Interviewer: The target is ribosome-binding factor A from the Patescibacteria group: MFSRIDRLNELLKREIGEILLKEEDFDRDILVTITEVDVSGDLSEAKVFVSVMPANRRQEIMRSLNSDIYEIQKMLDRKLNIKKVPKIIFYEEKRVEEAGRIEELISKIHKDDS

The starting binder is a 70-residue minibinder: SPEETADRFQGLQLENAELIREMLANNDNSPGAFARAMGLVDEQREVAGDDPARRRQADRFERHLEQLRQ

The predicted pose of the binder on its target:
């Protein structure tokens, strides 16, 4: 069964996803999806992981989301109608970050082999 | 319910985003891969109904798939 933190992670994922769909004005060529939400153990903060395609627009979108974070937080607070909503912070999706790091390491191994 | 619809749409777009990333990573533009990805767009549109935000999102997925065909 799901824990309290798991239930909160899923609730935040759904509601933040809805806010982004309805309130953010992303370019027609840009896909933004929420891939994971990690609420802290003390429930005070939530890491919100996003995927951005294409990759060359990723930094632009991450800056835009974090620039809008106060307004996004306000909409989330109103929507959830609970006493304390975790403070959200947007991050690049973990799997993209991990894949890029592995690819960089592999590239270094091949160079050293020559 | 509105909650279930939101969960369904979210699940579909995550599945389609993952499929598109796999297609890019494997350089897979086969007719089968495109058919699967377009099938997910069709499901997204069904769940979206007349919701303009969800329809715009499904359109973005289709646009991305068309770019892969290049």
């Amino acid at each position: 069964m799901f824990s309290r933190i798991d239930r909160l992670n899923e609730l935040l994922k759904r509601e933040i996803g809805e806010i982004l769909l309805k309130e953010e004005d992303f370019d027609r060529d840009i896909l933004v999806t929420i891939t994971e939400v990690d609420v802290s153990g003390d429930l005070s903060e939530a890491k919100v992981f996003v995927s951005v395609m294409p990759a060359n627009r990723r930094q632009e979108i991450m800056r835009s989301l974090n620039s809008d974070i106060y307004e996004i937080q306000k909409m989330l607070d109103r929507k959830l109608n609970i006493k304390k909503v975790p403070k959200i912070i947007f991050y690049e999706e973990k799997r993209v970050e991990e894949a890029g790091r592995i690819e960089e390491l592999i590239s270094k191994i091949h160079k050293d082999d020559s | 319910s509105p909650e279930e619809t939101a969960d369904r749409f979210q699940g579909l777009q995550l599945e389609n985003a993952e499929l598109i990333r796999e297609m890019l990573a494997n350089n897979d533009n086969s007719p089968g891969a495109f058919a699967r990805a377009m099938g997910l767009v069709d499901e997204q549109r069904e769940v979206a109904g007349d919701d303009p935000a969800r329809r715009r999102q499904a359109d973005r997925f289709e646009r991305h798939l068309e770019q892969l065909r290049q």

Where do they meet?

Designer: The binder's first and third helices lie against a target helix bearing Arg14, Glu18, Leu21 and Lys22, the loop from Phe26 to Ile30, and strands bearing Leu31, Thr33 and Met53. All structures and binding effects here are computed, not measured. Each design is compared with the template, the best so far.

Interviewer: What happens with the binder replacements p.Leu14Glu, p.Asp51Glu and p.Phe61His?

Designer: Leu14 rests on target Thr35, Asp51 pairs with target Lys22, and Phe61 contacts target Leu31. Predicted affinity decreases. Glu14 trades its packing for a salt bridge to target Lys13, Glu51 only grazes Lys22, and His61 stays on Leu31. The new bridge apparently cannot repay what is lost.

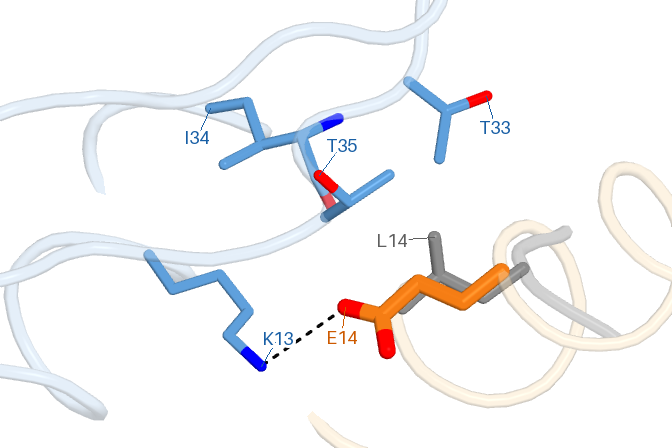
Replacement p.Leu14Glu near target Lys13 and Thr35, with the old side chain gray, the new orange and target residues blue. The close-ups each come from a single predicted structure, whose polar contacts are dashed; the description keeps to bonds found in a majority of the models.

Interviewer: And p.Gln10Phe, p.Arg21Ile and p.Leu24Glu?

Designer: Gln10 hydrogen-bonds to the backbone of target Ile34. Arg21 bonds to target Ser51 but sits near target Arg95, and Leu24 has no lasting partner. A predicted gain makes this the template. Phe10 lies across target Arg14, Gly17, Glu18 and Leu21, Ile21 meets target Met53, and Glu24 remains free. Glycine leaves room for a ring, and removing Arg21 may relieve repulsion, though neither effect is isolated.

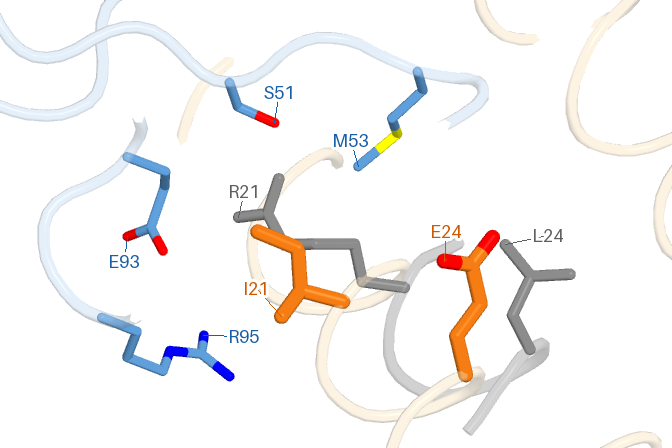
Replacements p.Arg21Ile and p.Leu24Glu near target Ser51, Met53 and Arg95.

Interviewer: How about p.Phe10Leu, p.Ile20Tyr and p.Gln67Glu?

Designer: Phe10 covers that helical patch, Ile20 contacts target Met53, and Gln67 brushes target Asp29. The predicted loss is large. Tyr20 keeps Met53, but Leu10 misses target Leu21, Glu67 has no steady partner, and the binder's hold on the loop loosens. Reduced coverage and an acid near Asp29 could both contribute.

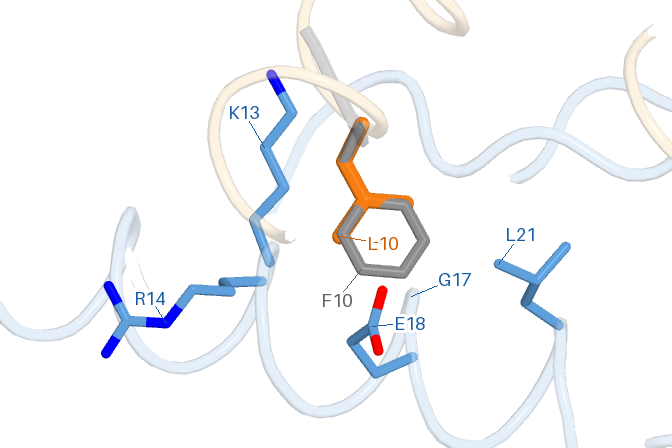
Replacement p.Phe10Leu beside target Arg14, Gly17, Glu18 and Leu21.

Interviewer: What of p.Phe9Leu, p.Gln13Met, p.Ile20Met and p.Arg60Asn?

Designer: Phe9 grazes target Leu21, Gln13 grazes target Val32 and Thr33, and Ile20 sits on target Met53. Arg60 hydrogen-bonds to the target backbone at Phe26, Asp27 and Ile30. Predicted affinity decreases sharply, and no reliable complex emerges. Asparagine is probably too short to reproduce those bonds, though it may share the blame.

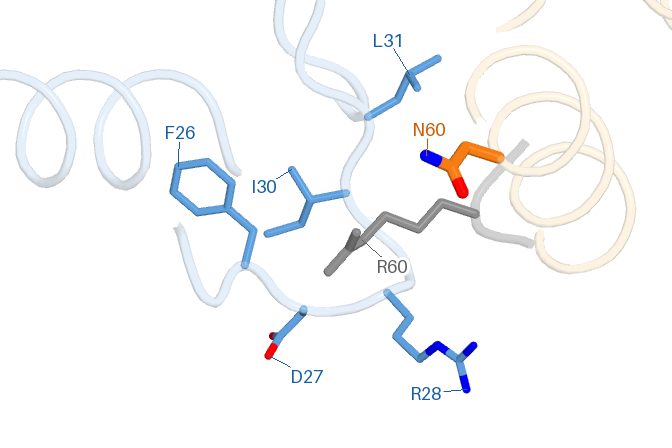
Replacement p.Arg60Asn beside target Phe26, Asp27 and Ile30.

Interviewer: Suppose we take p.Arg60Ala with p.Phe61Glu?

Designer: Both original residues lie against target Leu31, and Arg60 also grips the loop. This brings a large predicted loss. Ala60 cannot make the backbone bonds, while Glu61 puts a charge against Leu31, where it is likely costly to shield from water.

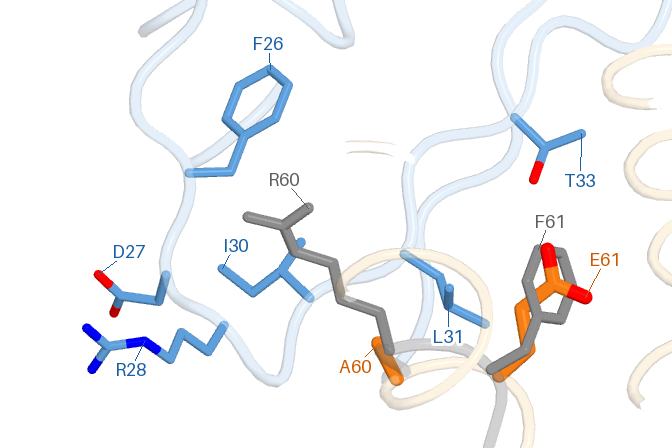
Replacements p.Arg60Ala and p.Phe61Glu near target Phe26, Asp27, Ile30 and Leu31.

Interviewer: And p.Asp7Leu, p.Arg54His, p.Arg60Val and p.Arg63Gln?

Designer: Asp7, Arg54 and Arg63 form salt bridges with target Arg14, Glu18 and Asp29, respectively, and Arg60 holds the loop. Predicted affinity decreases steeply, leaving the binder's position uncertain. Stripping so many polar partnerships at once probably explains it.

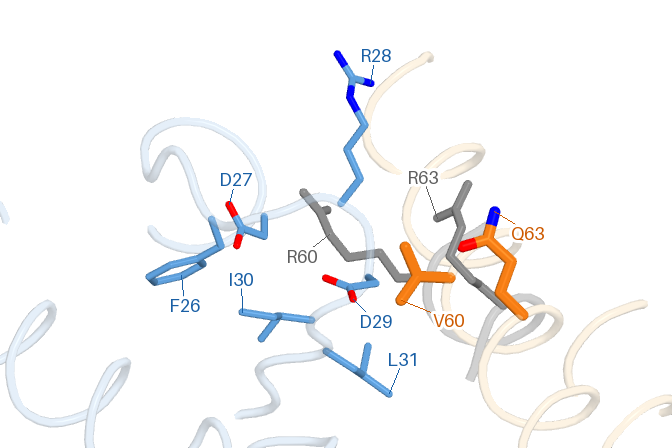
Replacements p.Arg60Val and p.Arg63Gln along the target loop from Phe26 to Ile30.

Interviewer: What do p.Gln57Leu and p.Arg63Asp do?

Designer: Gln57 touches target Leu21 and bonds to the backbone of target Val32, while Arg63 pairs with target Asp29. The result is a large predicted loss, without a dependable binding arrangement. Leucine's side chain cannot hydrogen-bond, and Asp63 would likely repel Asp29.

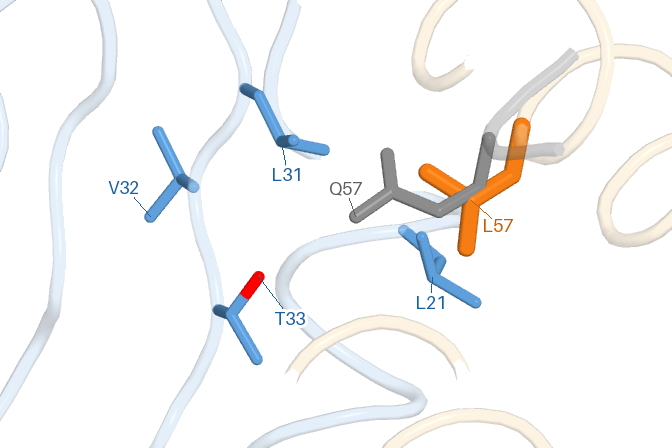
Replacement p.Gln57Leu, overlaid on the template's pose, near target Leu21 and Val32.

Interviewer: How does p.Phe9Leu fare with p.Gln67Glu?

Designer: Phe9 and Gln67 only skim target Leu21 and Asp29, respectively. There is a heavy predicted loss, with no trustworthy placement. Such light contacts do not explain it, although each replacement also appears in an earlier losing design.

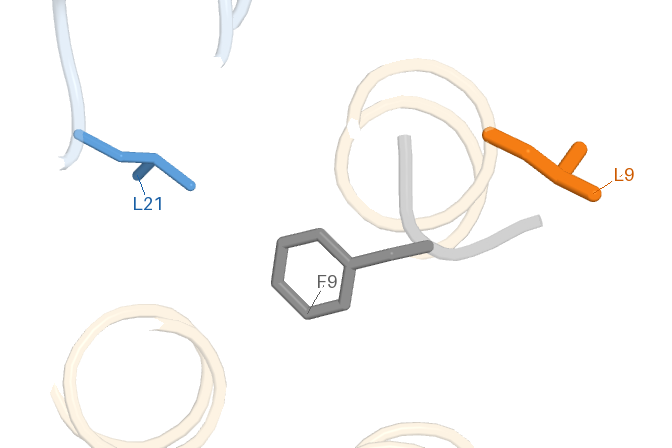
Replacement p.Phe9Leu, overlaid on the template's pose, near target Leu21.

Interviewer: What about p.Glu22Ser and p.Arg54Tyr?

Designer: Glu22 has no steady target contact, and Arg54 forms a salt bridge with target Glu18. Predicted affinity increases, and both replacements enter the template. Tyr54 hydrogen-bonds to Glu18 and leans on target Leu21 and Lys22. Tyrosine plausibly suits this mixed patch by offering both a hydroxyl and a broad ring. Ser22 finds no partner, but an indirect contribution remains possible.

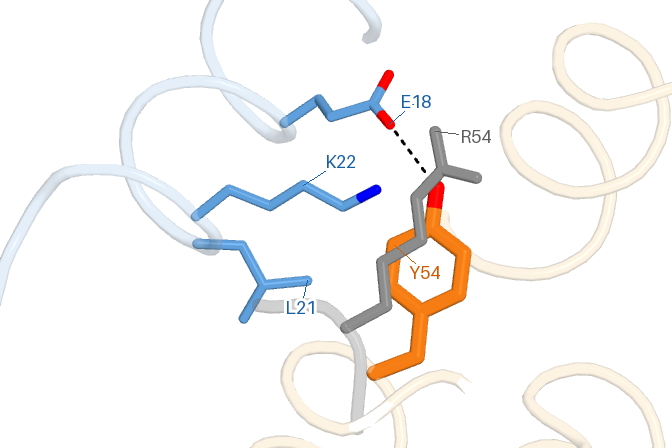
Replacement p.Arg54Tyr beside target Glu18, Leu21 and Lys22.

Interviewer: And p.Arg60Phe with p.Phe61Glu?

Designer: Arg60 still binds the loop backbone, and Phe61 covers target Leu31. Predicted affinity decreases greatly, and the complex is poorly defined. Phenylalanine supplies bulk without arginine's hydrogen-bond donors, which may matter, but Glu61 again confounds the comparison.

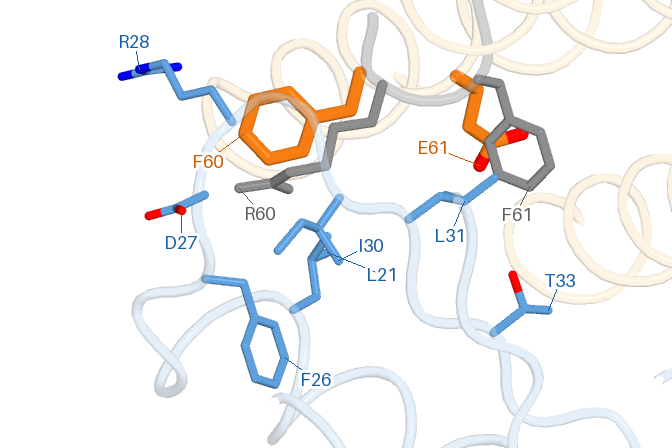
Replacements p.Arg60Phe and p.Phe61Glu near target Phe26, Asp27, Ile30 and Leu31.

Interviewer: What follows from p.Glu18Leu, p.Ile21Ala, p.Gln57Asn and p.His64Phe?

Designer: Glu18 pairs with target Arg95, Ile21 touches target Met53 and Val96, Gln57 contacts target Leu21 and Val32, and His64 rests on Met53. This is a predicted gain, and all four carry forward. Leu18 reaches Ile102, Leu105 and Ile106 on the target's C-terminal helix, while binder Leu14 picks up target Ile109. Phe64 covers target Leu31, Met53 and Pro54. Ala21 keeps Val96, and Asn57 keeps Leu21 without the backbone bond. Broader hydrophobic burial probably outweighs the lost polar contacts.

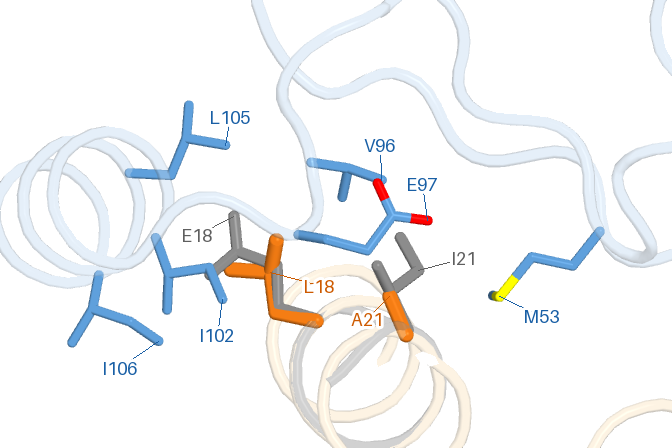
Replacements p.Glu18Leu and p.Ile21Ala near target Val96, Ile102, Leu105 and Ile106, with the old binder overlaid on the new pose.

Interviewer: How about p.Glu3Asp and p.Gln13Asp?

Designer: Glu3 lies against target Arg14, and Gln13 against target Thr33. A large predicted loss follows, with no convincing fit. Asp13 might bring a poorly compensated charge against the strand, and aspartate also tends to weaken helices.

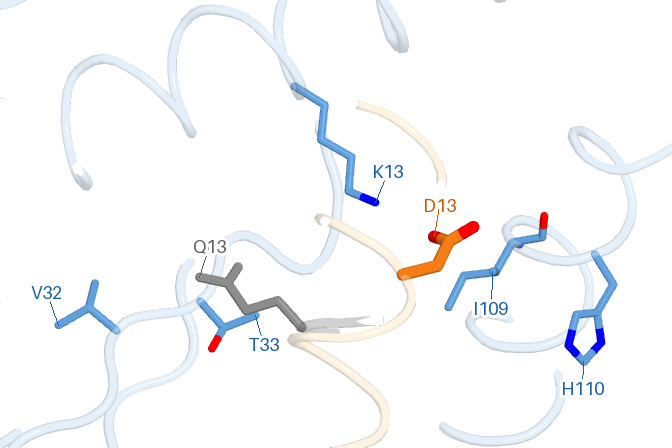
Replacement p.Gln13Asp, overlaid on the template's pose, near target Val32 and Thr33.

Interviewer: And p.Phe10Glu, p.Gln13Glu and p.Phe64Trp?

Designer: Phe10 covers target Gly17, Glu18 and Leu21, Gln13 meets target Thr33, and Phe64 occupies the patch around target Met53. Predicted affinity decreases markedly, and placement becomes unreliable. Glu10 would face the target's acidic Glu18, and tryptophan may crowd its site.

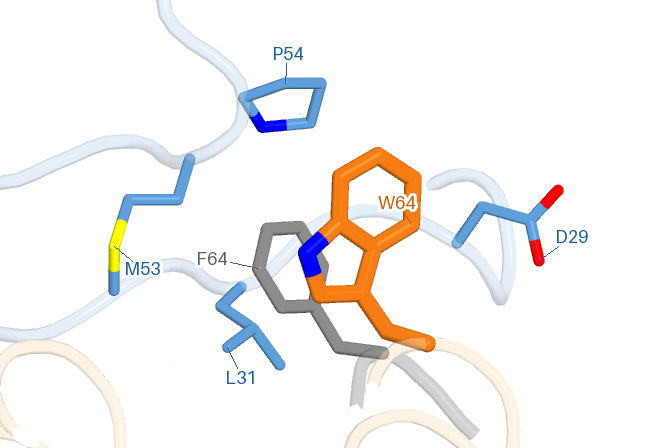
Replacement p.Phe64Trp, overlaid on the template's pose, near target Leu31, Met53 and Pro54.

Interviewer: What about p.Asp7Glu, p.Gln13Pro, p.Ala21Ile and p.Ala53Pro?

Designer: The original residues contact target Arg14, Thr33, Val96 and Lys22, in that order. The predicted loss is severe, with no credible complex. Both prolines fall in helices and could distort them, a likelier cause than Ile21, which earlier templates accommodate.

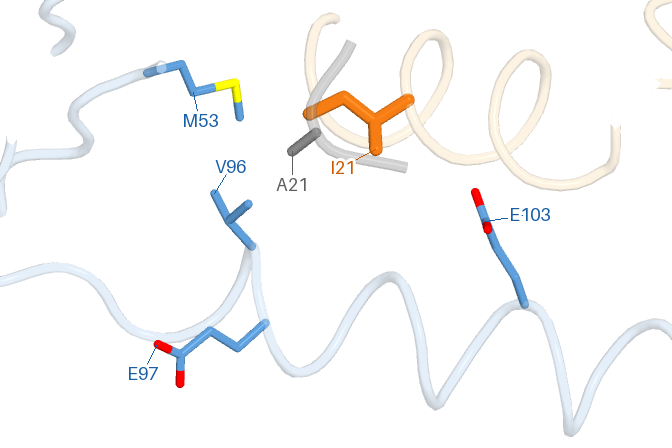
Replacement p.Ala21Ile near target Met53, Val96 and Glu97.

Interviewer: What happens with p.Leu14Ala and p.Ile20Leu?

Designer: Leu14 touches target Thr33, Thr35 and Ile109, and Ile20 touches target Met53. Predicted affinity is about unchanged, so the template stays. Ala14 retains Thr35 and Ile109, and Leu20 retains Met53. Binder Leu18 loses some helix packing while binder Glu15 bonds to target His110, so the shifts may cancel.

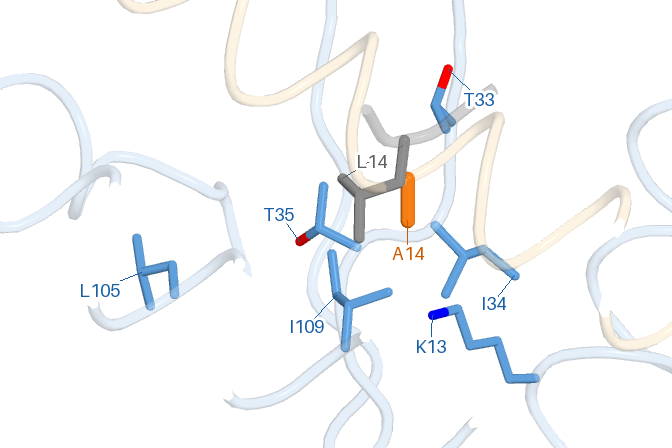
Replacement p.Leu14Ala near target Thr33, Thr35 and Ile109.

Interviewer: And p.Phe10Gln, p.Leu14Trp and p.Gln67Tyr?

Designer: Phe10 lies over target Gly17, Leu14 sits between the target's strand and Ile109, and Gln67 now hydrogen-bonds to target Asp29. Predicted affinity decreases substantially, with no well-supported arrangement. Losing the ring at 10 or overfilling the space at 14 could be responsible.

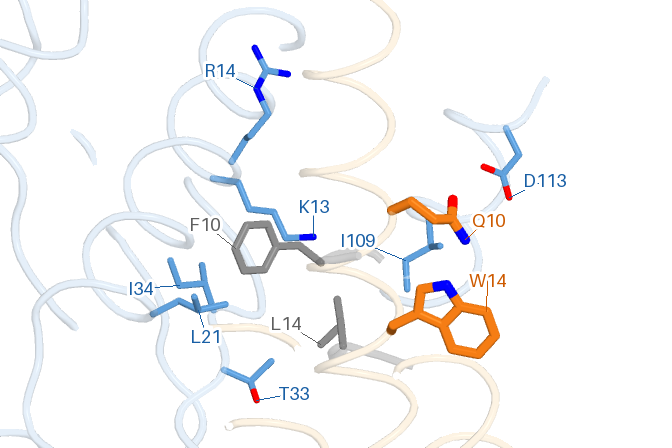
Replacements p.Leu14Trp and p.Phe10Gln, overlaid on the template's pose, near target Leu21, Thr33 and Ile109.

Interviewer: How do p.Ala25Ser, p.Arg63Leu and p.Phe64Asp fare?

Designer: Ala25 touches target Glu97, Arg63 pairs with target Asp29, and Phe64 covers target Leu31, Met53 and Pro54. They give a large predicted loss, and the binder docks differently. Leu63 and Asp64 have no steady partners, while Ser25 grazes target Glu15, Glu18 and Lys79. Removing a salt bridge and its hydrophobic neighbor probably releases this end of the third helix.

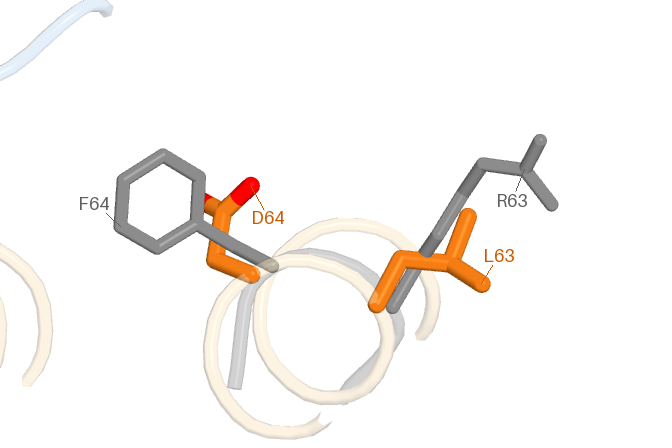
Replacements p.Phe64Asp and p.Arg63Leu, with the old binder overlaid on the new pose and no target residue near enough to draw.

Interviewer: What of p.Glu3Asp with p.Leu40Tyr?

Designer: Glu3 contacts target Arg14, while Leu40, in the second helix, has no lasting target contact. There is essentially no predicted change, and neither is kept. Tyr40 finds no partner. Asp3 gains a salt bridge to Arg14 but approaches target Glu15, perhaps offsetting it. This tolerance points toward Asp13 as the cause of the earlier loss involving Asp3.

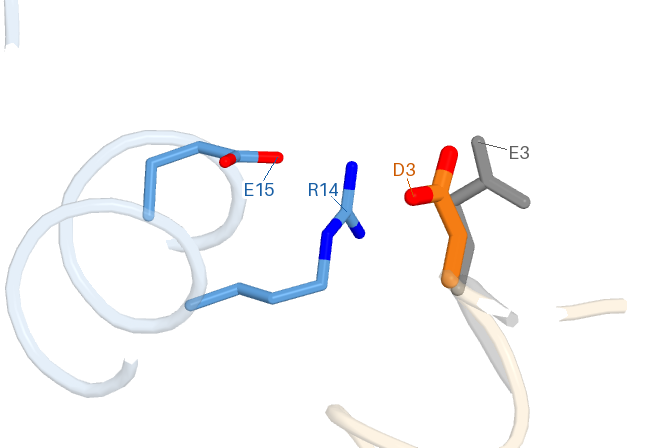
Replacement p.Glu3Asp beside target Arg14 and Glu15.

Interviewer: And p.Gln13Pro with p.Glu24Ile?

Designer: Gln13 rests on target Thr33, and Glu24 just brushes target Met53. The predicted loss is large, and the binding position is unresolved. Proline lacks the backbone hydrogen a helix needs, making it the likelier cause, though Ile24 is not tested separately.

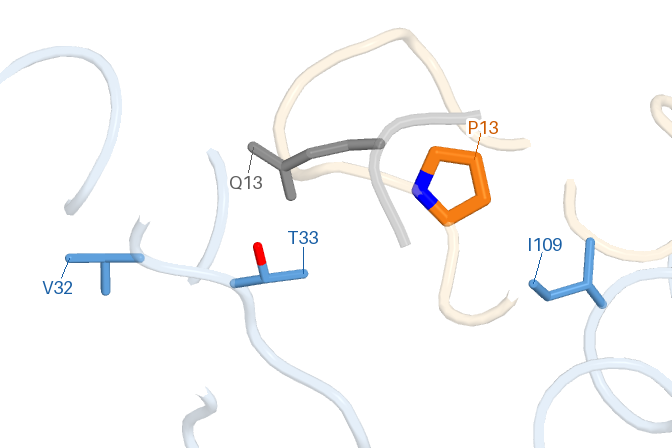
Replacement p.Gln13Pro, overlaid on the template's pose, near target Val32, Thr33 and Ile109.

Interviewer: Which design comes out best overall?

Designer: The present template, with a confidently modelled interface and a large predicted gain over the start. It carries p.Gln10Phe, p.Glu18Leu, p.Arg21Ala, p.Glu22Ser, p.Leu24Glu, p.Arg54Tyr, p.Gln57Asn and p.His64Phe.

Its sequence is: SPEETADRFFGLQLENALLIASMEANNDNSPGAFARAMGLVDEQREVAGDDPAYRRNADRFERFLEQLRQ

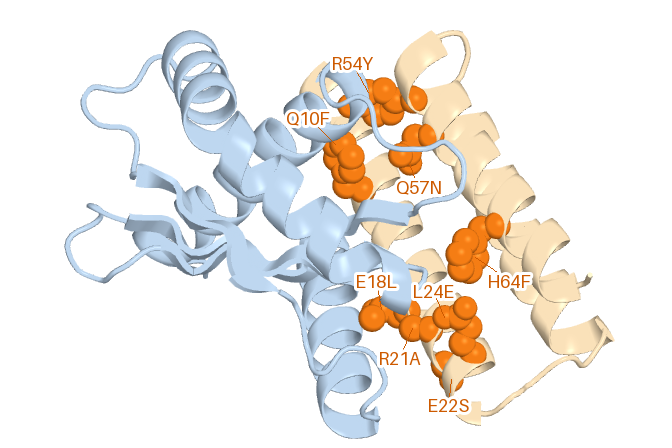
The final complex, with the target pale blue, the binder pale orange and side chains that differ from the start as orange spheres.

Interviewer: What does this target want from a binder?

Designer: The predictions favor hydrophobic coverage framed by polar anchors, though grouped replacements leave individual credit uncertain. On the binder's first helix, that means Phe10 over target Gly17 and Leu21, Leu18 against the target's C-terminal helix, and modest nonpolar side chains at 14, 20 and 21. On the third, it means Tyr54 beside target Glu18 and Lys22, with Phe61 and Phe64 on the surface around target Leu31.

They also favor keeping Arg60 for the target's loop backbone, Arg63 for target Asp29, and Asp7 and Asp51 for target Arg14 and Lys22. Phe9 and Gln13 look worth retaining despite their modest contacts. Every design replacing Arg60 or Arg63 shows a large predicted loss, and the predictions also discourage helical prolines and acids at binder positions 10, 13, 61, 64 and 67.